The target is a FlgD/Vpr Ig-like domain-containing protein from the FCB group.

Target sequence: MAVRYFPNPFNPETTIRYDLPEAGTVVLDIYNVSGQQLRSLVQEGQDAGEHVAIWDAQDNNGRPGSSGIYIYRLIVDGGTFSATQRMVLLK

Starting minibinder: MNKNEKDFLLHGELYVVIIESSGDEREDVKKILELLREASKETLEIIENGKNYISKEFYEFYWEVYEMLEEDIKKFEKILEELEKQ

All structures and changes in binding described here come from computation, not experiment.

## Variant 1

In p.Leu9Met + p.Glu57Arg + p.Phe76Tyr, the binder's loop residue Leu9 only grazes the target. On its second helix, Glu57 forms a salt bridge with target Arg73, and Phe76 rests on target Val3. The variant is predicted to bind far worse, with no reliable pose. Placing arginine opposite arginine is the likeliest problem, though the edits are not tested separately.

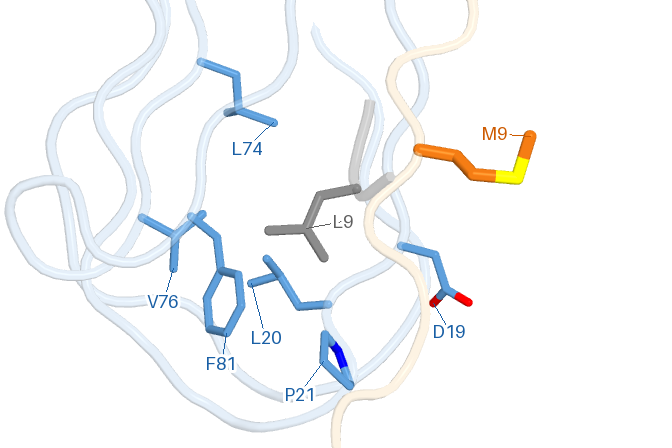
The p.Leu9Met site near target Asp19 and Phe81, with the old side chain gray, the new one orange and target residues blue. Throughout, dashed lines are the polar contacts of just the one model drawn; the description keeps to bonds found in a majority of the models.

## Variant 2

Next is p.Asn4Tyr + p.Ile18Phe + p.Phe61Trp. Asn4 has no stable contact, Ile18 on the binder's strand touches target Tyr5 and Leu90, and Phe61 on the second helix covers target Ile71, Arg73 and Thr84. The modelled interface improves, making this the parent sequence.

In a shifted pose, Phe18 meets target Asn11, Pro12, Glu13 and Leu89. Trp61 reaches target Tyr31 and hydrogen-bonds to target Thr84, which a phenylalanine ring cannot do. Tyr4 stays free, so the other edits probably share the credit in unknown proportions.

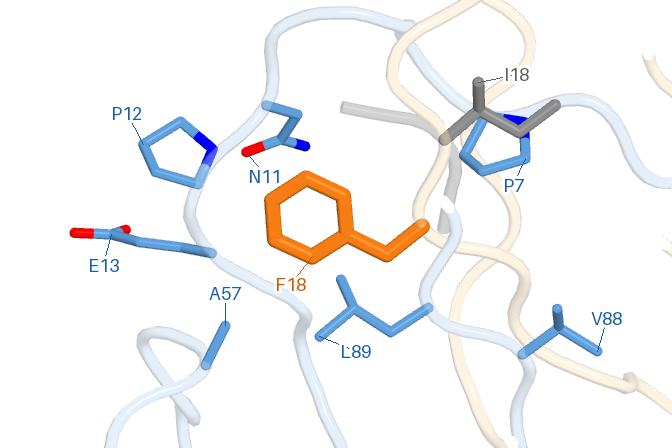
The p.Ile18Phe site near target Pro12, Glu13 and Leu89, with the old binder overlaid on the new pose.

## Variant 3

The edit p.Thr43Val changes a first-helix residue that brushes target Val33. This variant is predicted to bind better and becomes the parent sequence. Val43 makes similarly light contact, while the pose shifts and binder Ile19 regains target Pro12. Replacing a hydroxyl with a methyl may suit the nonpolar neighbour, but the contacts explain little.

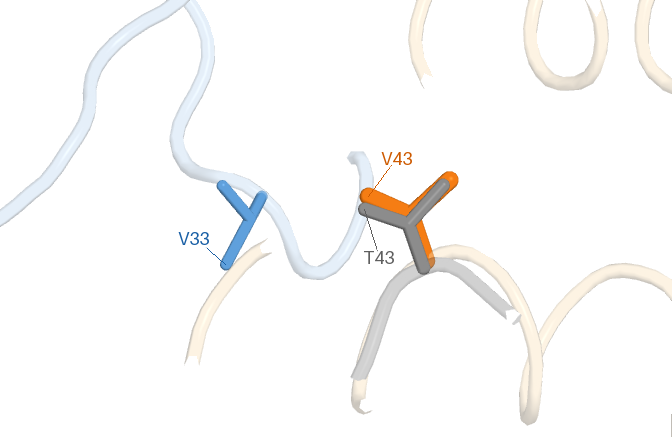
The p.Thr43Val site beside target Val33.

## Variant 4

With p.Phe8Glu + p.Leu35Ala + p.Glu57Gln, the edits fall on Phe8, loosely near target Arg17 and Asp19; Leu35, lying on target Ser67, Gly68 and Ile69; and Glu57, paired with target Arg73. The modelled interface deteriorates sharply, leaving no dependable pose. Lost hydrophobic bulk at 35 and lost charge at 57 are both plausible causes.

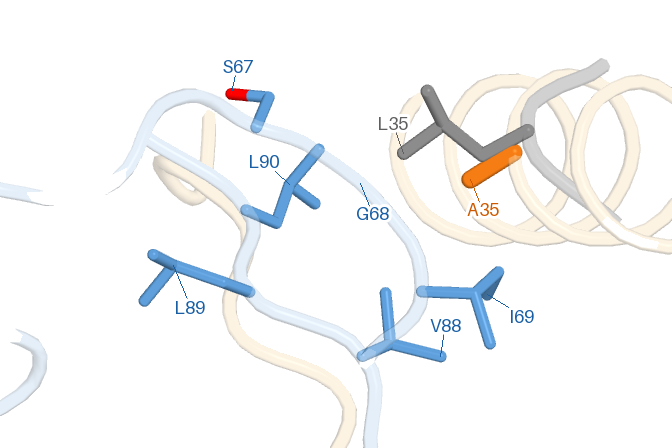
The p.Leu35Ala site near target Ser67, Gly68 and Ile69, with the variant overlaid on the earlier pose.

## Variant 5

Here p.Asp72Asn alters the second-helix residue that forms a salt bridge with target Arg86. Predicted binding is far worse, and no trustworthy pose emerges. Asparagine keeps nearly the same shape without the charge, so this lone edit suggests that the charge pair matters greatly.

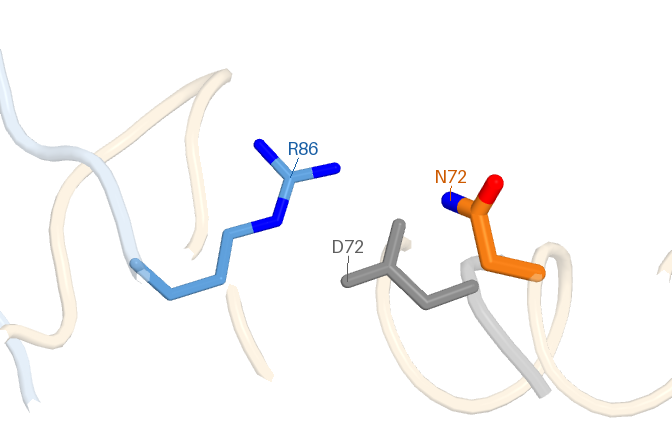
The p.Asp72Asn site by target Arg86, with the variant overlaid on the earlier pose.

## Variant 6

For p.Glu5Ile + p.Phe18Leu + p.Val65Leu, Glu5 has no lasting contact, Phe18 now sits against target Phe6 and Leu90, and Val65 touches target Ile71. The modelled interface deteriorates badly.

Ile5 stays free, Leu18 hardly reaches target Leu90, and Leu65 keeps its partner. The pose moves and breaks the bridge from binder Glu57 to target Arg73. Poorer packing at 18 or crowding at 65 could be responsible.

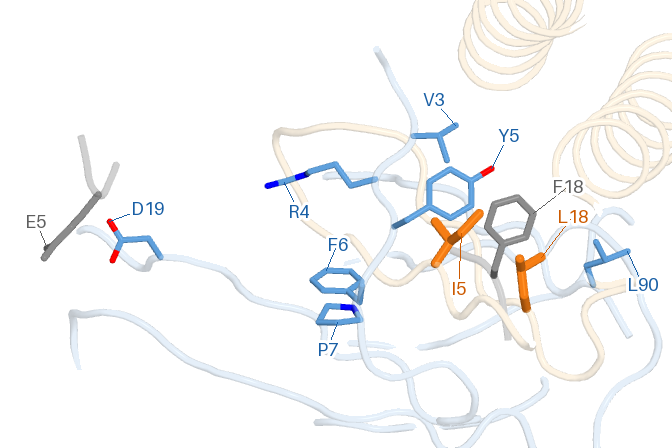
The p.Phe18Leu and p.Glu5Ile sites, with target residues including Tyr5, Phe6 and Leu90.

## Variant 7

The edit p.Val17Leu lengthens a strand residue that contacts target Thr14. Predicted binding is about the same, so the parent sequence stays. Leu17 leans on target Val88 instead, and binder Val16 picks up target Tyr5, apparently an even trade.

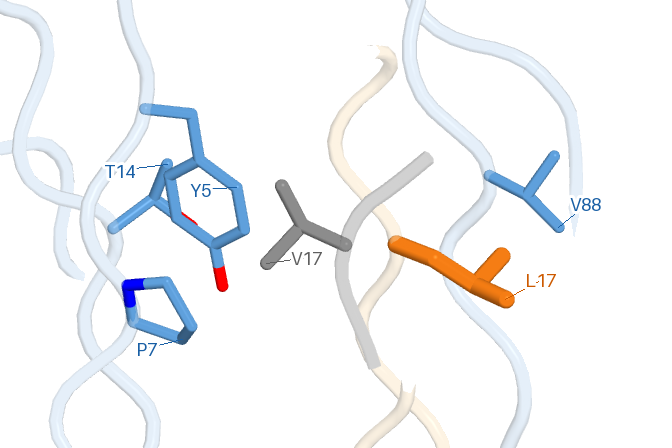
The p.Val17Leu site among target Tyr5, Thr14 and Val88.

## Variant 8

In p.Glu13Lys + p.Val17Ile + p.Trp61Phe, binder Glu13 skims target Met1 and Ala2, Val17 touches target Thr14, and Trp61 engages target Tyr31, Arg73 and Thr84. The variant is predicted to bind much worse and has no reliable pose. Losing tryptophan's hydrogen bond may contribute, but the starting design docks with Phe61, so the loop's charge reversal is also suspect.

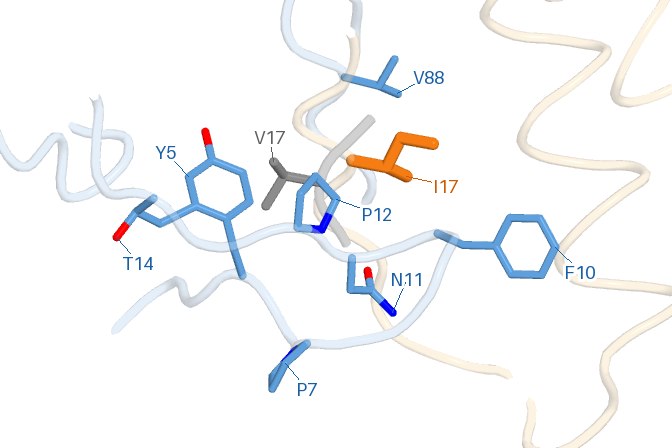
The p.Val17Ile site near target Pro12, Thr14 and Val88.

## Variant 9

This variant is p.Leu10Gln + p.Tyr62Gln + p.Asp72Glu. Leu10 now has no steady partner, and Asp72 pairs with target Arg86. Tyr62, on the second helix, packs against target Val33 and Ile71 and hydrogen-bonds to the target backbone at Asn32, Val33 and Gly35. The modelled interface deteriorates markedly.

In the altered pose, Gln10 is free, Gln62 keeps only a bond to the target's Val33 backbone, and Glu72 scarcely touches target Arg86. Lost ring packing may hurt, and the salt bridge may need the right length as well as charge.

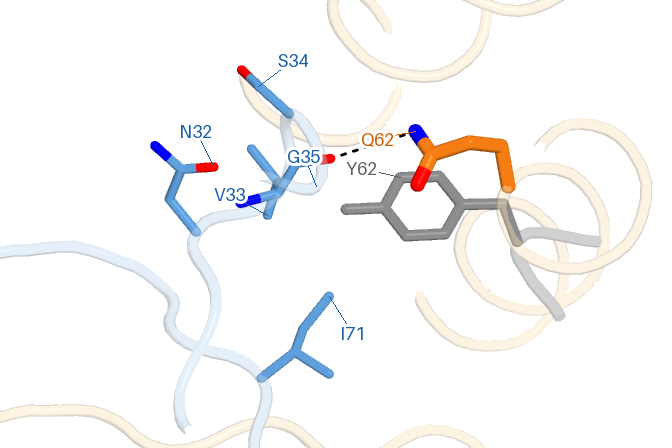
The p.Tyr62Gln site beside target Asn32 to Gly35 and Ile71.

## Variant 10

The edits p.Trp61Phe + p.Tyr62Lys + p.Met68Gln all lie on the second helix. Trp61 spans target Tyr31, Arg73 and Thr84, Tyr62 holds the target's Asn32–Gly35 loop, and Met68 lies over target Thr84 and Arg86. Binding is predicted to be far worse.

The pose shifts, Phe61 loses target Tyr31 and the hydrogen bond, and Lys62 retains only a bond to the target's Val33 backbone. Gln68 adds hydrogen bonds to target Thr84 and Arg86, which seemingly cannot offset the reduced aromatic packing.

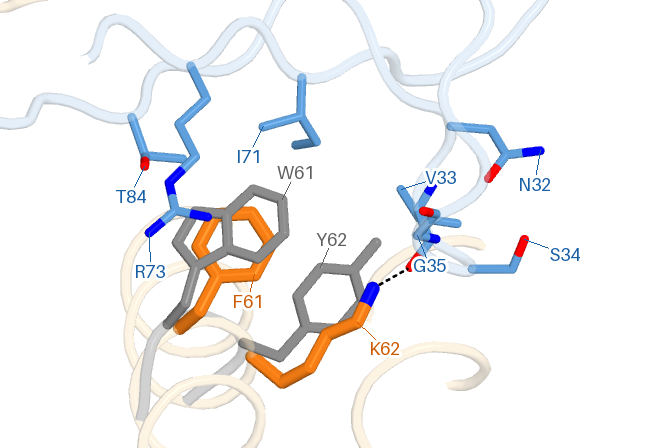
The p.Tyr62Lys and p.Trp61Phe sites near target Val33, Ile71, Arg73 and Thr84.

## Variant 11

With p.Asp28Asn, a first-helix residue resting on target Leu90 loses its charge. The modelled interface is of much the same quality, and the edit is not kept. Asn28 makes the same contact, although binder Val16 leaves target Val88. Unlike Asp72, this aspartate has no salt bridge to the target, which probably explains the tolerance.

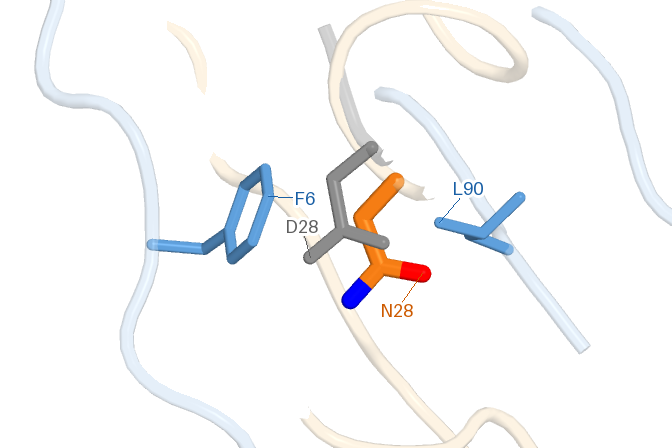
The p.Asp28Asn site near target Phe6 and Leu90.

## Variant 12

In p.Tyr15Phe + p.Glu42Asp + p.Trp61Gln, loop residue Tyr15 grazes target Arg4 and Arg86. Glu42 on the first helix touches target Val33 and hydrogen-bonds to target Ser34, while Trp61 covers target Tyr31, Arg73 and Thr84. A large deterioration of the modelled interface follows.

As the pose moves, Phe15 gains target Val3 and a backbone bond with target Val88. The shorter Asp42 misses target Ser34, and Gln61 bonds to target Arg73 but loses target Tyr31. The helix losses probably outweigh the loop's gain.

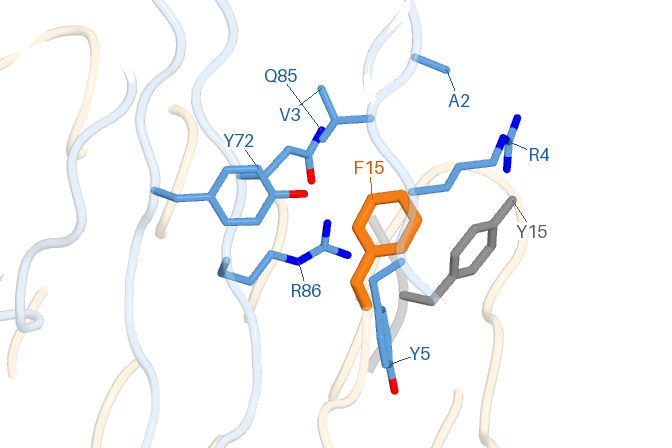
The p.Tyr15Phe site near target Val3, Arg4 and Arg86.

## Variant 13

For p.Glu5Gln + p.Phe18Met + p.Val43Ile, Glu5 is unengaged, Phe18 contacts target Phe6 and Leu90, and Val43 brushes target Val33. Predicted binding is essentially unchanged, and the parent sequence stands. Gln5 remains free, Met18 keeps target Leu90, and Ile43 sits more firmly on target Val33. A ring at 18 seems dispensable here, though gains and losses may cancel.

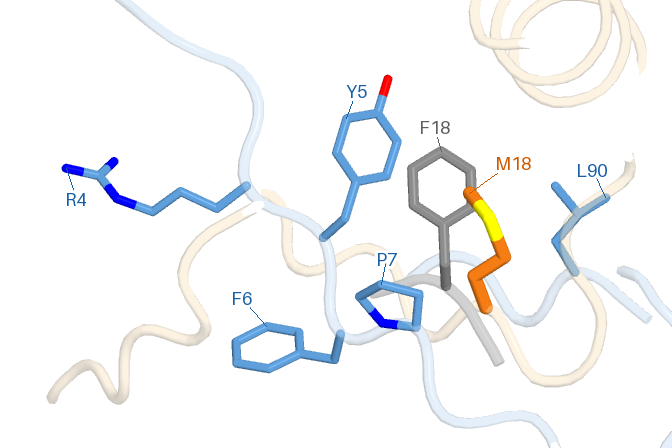
The p.Phe18Met site near target Phe6 and Leu90.

## Variant 14

The edit p.Leu9Phe enlarges a loop residue in faint contact with target Arg17, Tyr18 and Asp19. The modelled interface neither improves nor deteriorates appreciably, so it is set aside. Phe9 finds no steady partner, suggesting that this position contributes little.

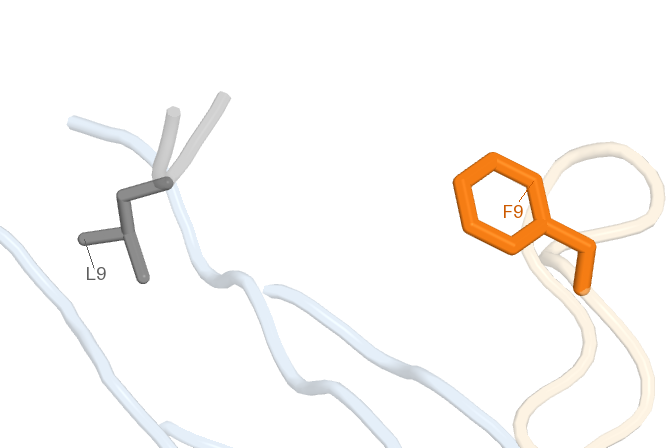
The p.Leu9Phe site, with the old binder overlaid on the new pose and no target residue close enough to draw.

## Variant 15

Here p.Tyr62Trp replaces the tyrosine that bonds to the target's Asn32–Gly35 backbone and touches target Val33 and Ile71. The modelled interface improves, and this becomes the parent sequence.

The pose adjusts, and Trp62 gives up those hydrogen bonds to lie against target Tyr31 and Gly35. Binder Phe58 also reaches target Tyr31, and binder Ala39 regains target Val33. Together with the glutamine and lysine variants, this suggests that broad aromatic packing matters more here than hydrogen bonding.

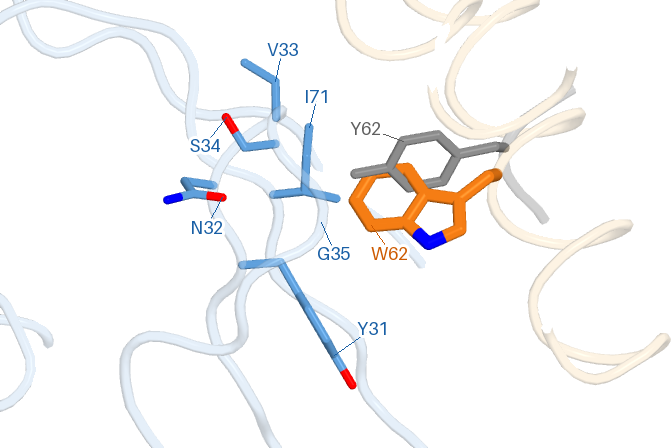
The p.Tyr62Trp site near target Tyr31, Val33 and Gly35.

## Variant 16

The edit p.Val17Leu returns in the new parent sequence, where Val17 touches target Val88. Predicted binding stays about level, and valine is retained. Leu17 barely reaches that residue, while binder Phe58 and Trp62 exchange target Tyr31 for contacts in the adjoining loop. The extra length again seems to offer nothing.

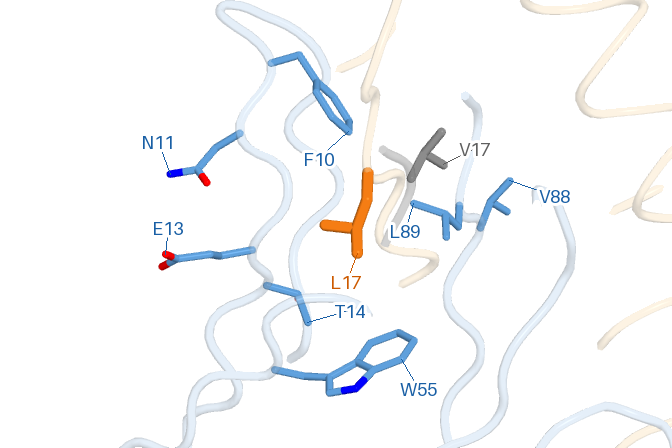
The p.Val17Leu site near target Thr14 and Val88, with the old binder overlaid on the new pose.

## Variant 17

In p.Glu13Asn, the binder loop residue being changed only skims target Gln85. The variant is predicted to bind far worse. Asn13 lightly touches target Tyr72 and Gln85, and its loop finds new contacts as the pose shifts. Meanwhile, binder Ile19 and Glu20 lose target Leu90, and Trp61 loses its bond to target Thr84. The rearrangement may be the cause, but the slight contacts at 13 do not explain why it happens.

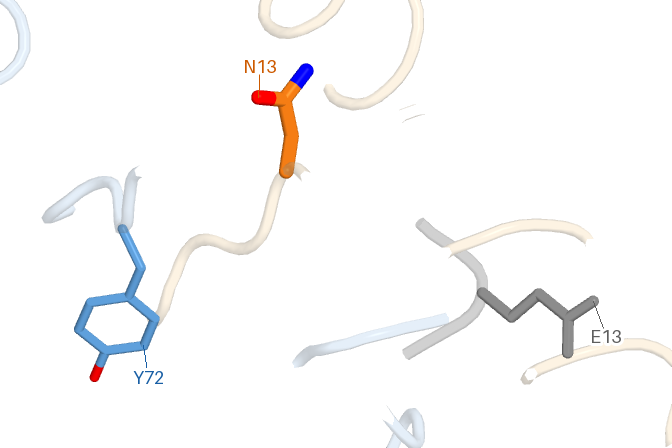
The p.Glu13Asn site near target Tyr72, with the old binder overlaid on the new pose.

## What this target wants

The best design is variant 15, which carries p.Asn4Tyr + p.Ile18Phe + p.Thr43Val + p.Phe61Trp + p.Tyr62Trp. It is predicted to bind far better than the start, with a confidently modelled interface.

Final sequence: MNKYEKDFLLHGELYVVFIESSGDEREDVKKILELLREASKEVLEIIENGKNYISKEFYEWWWEVYEMLEEDIKKFEKILEELEKQ

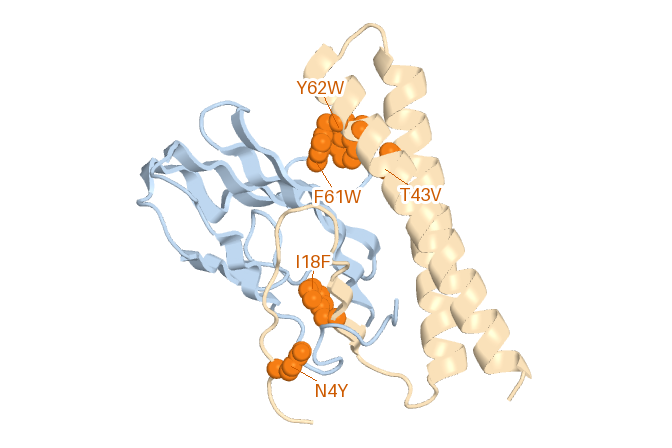
The final complex, with the target pale blue, the binder pale orange and side chains that differ from the start as orange spheres.

On the binder's second helix, the predictions favor large aromatics at 61 and 62 around target Tyr31, flanked by Glu57 and Asp72 pairing with target Arg73 and Arg86. Single edits support Trp62 and Asp72, whereas the case for Trp61 and Glu57 rests on combined edits. Nonpolar Val65 and Met68 lie between them, against target Ile71, Thr84 and Arg86.

The favored design also pairs its strand with the target backbone at Leu90, using hydrophobic side chains at 17 to 19, with some latitude at 17 and 18. Its first helix covers target Ile69 with Leu35, Leu36 and Ala39, puts nonpolar Val43 by target Val33, and reaches target Ser34 with Glu42.

The predictions argue against neutralizing or lengthening Asp72, removing the charge at 57, and replacing the rings at 61 or 62 with polar chains. They also favor keeping binder Glu13, even though it hardly touches the target.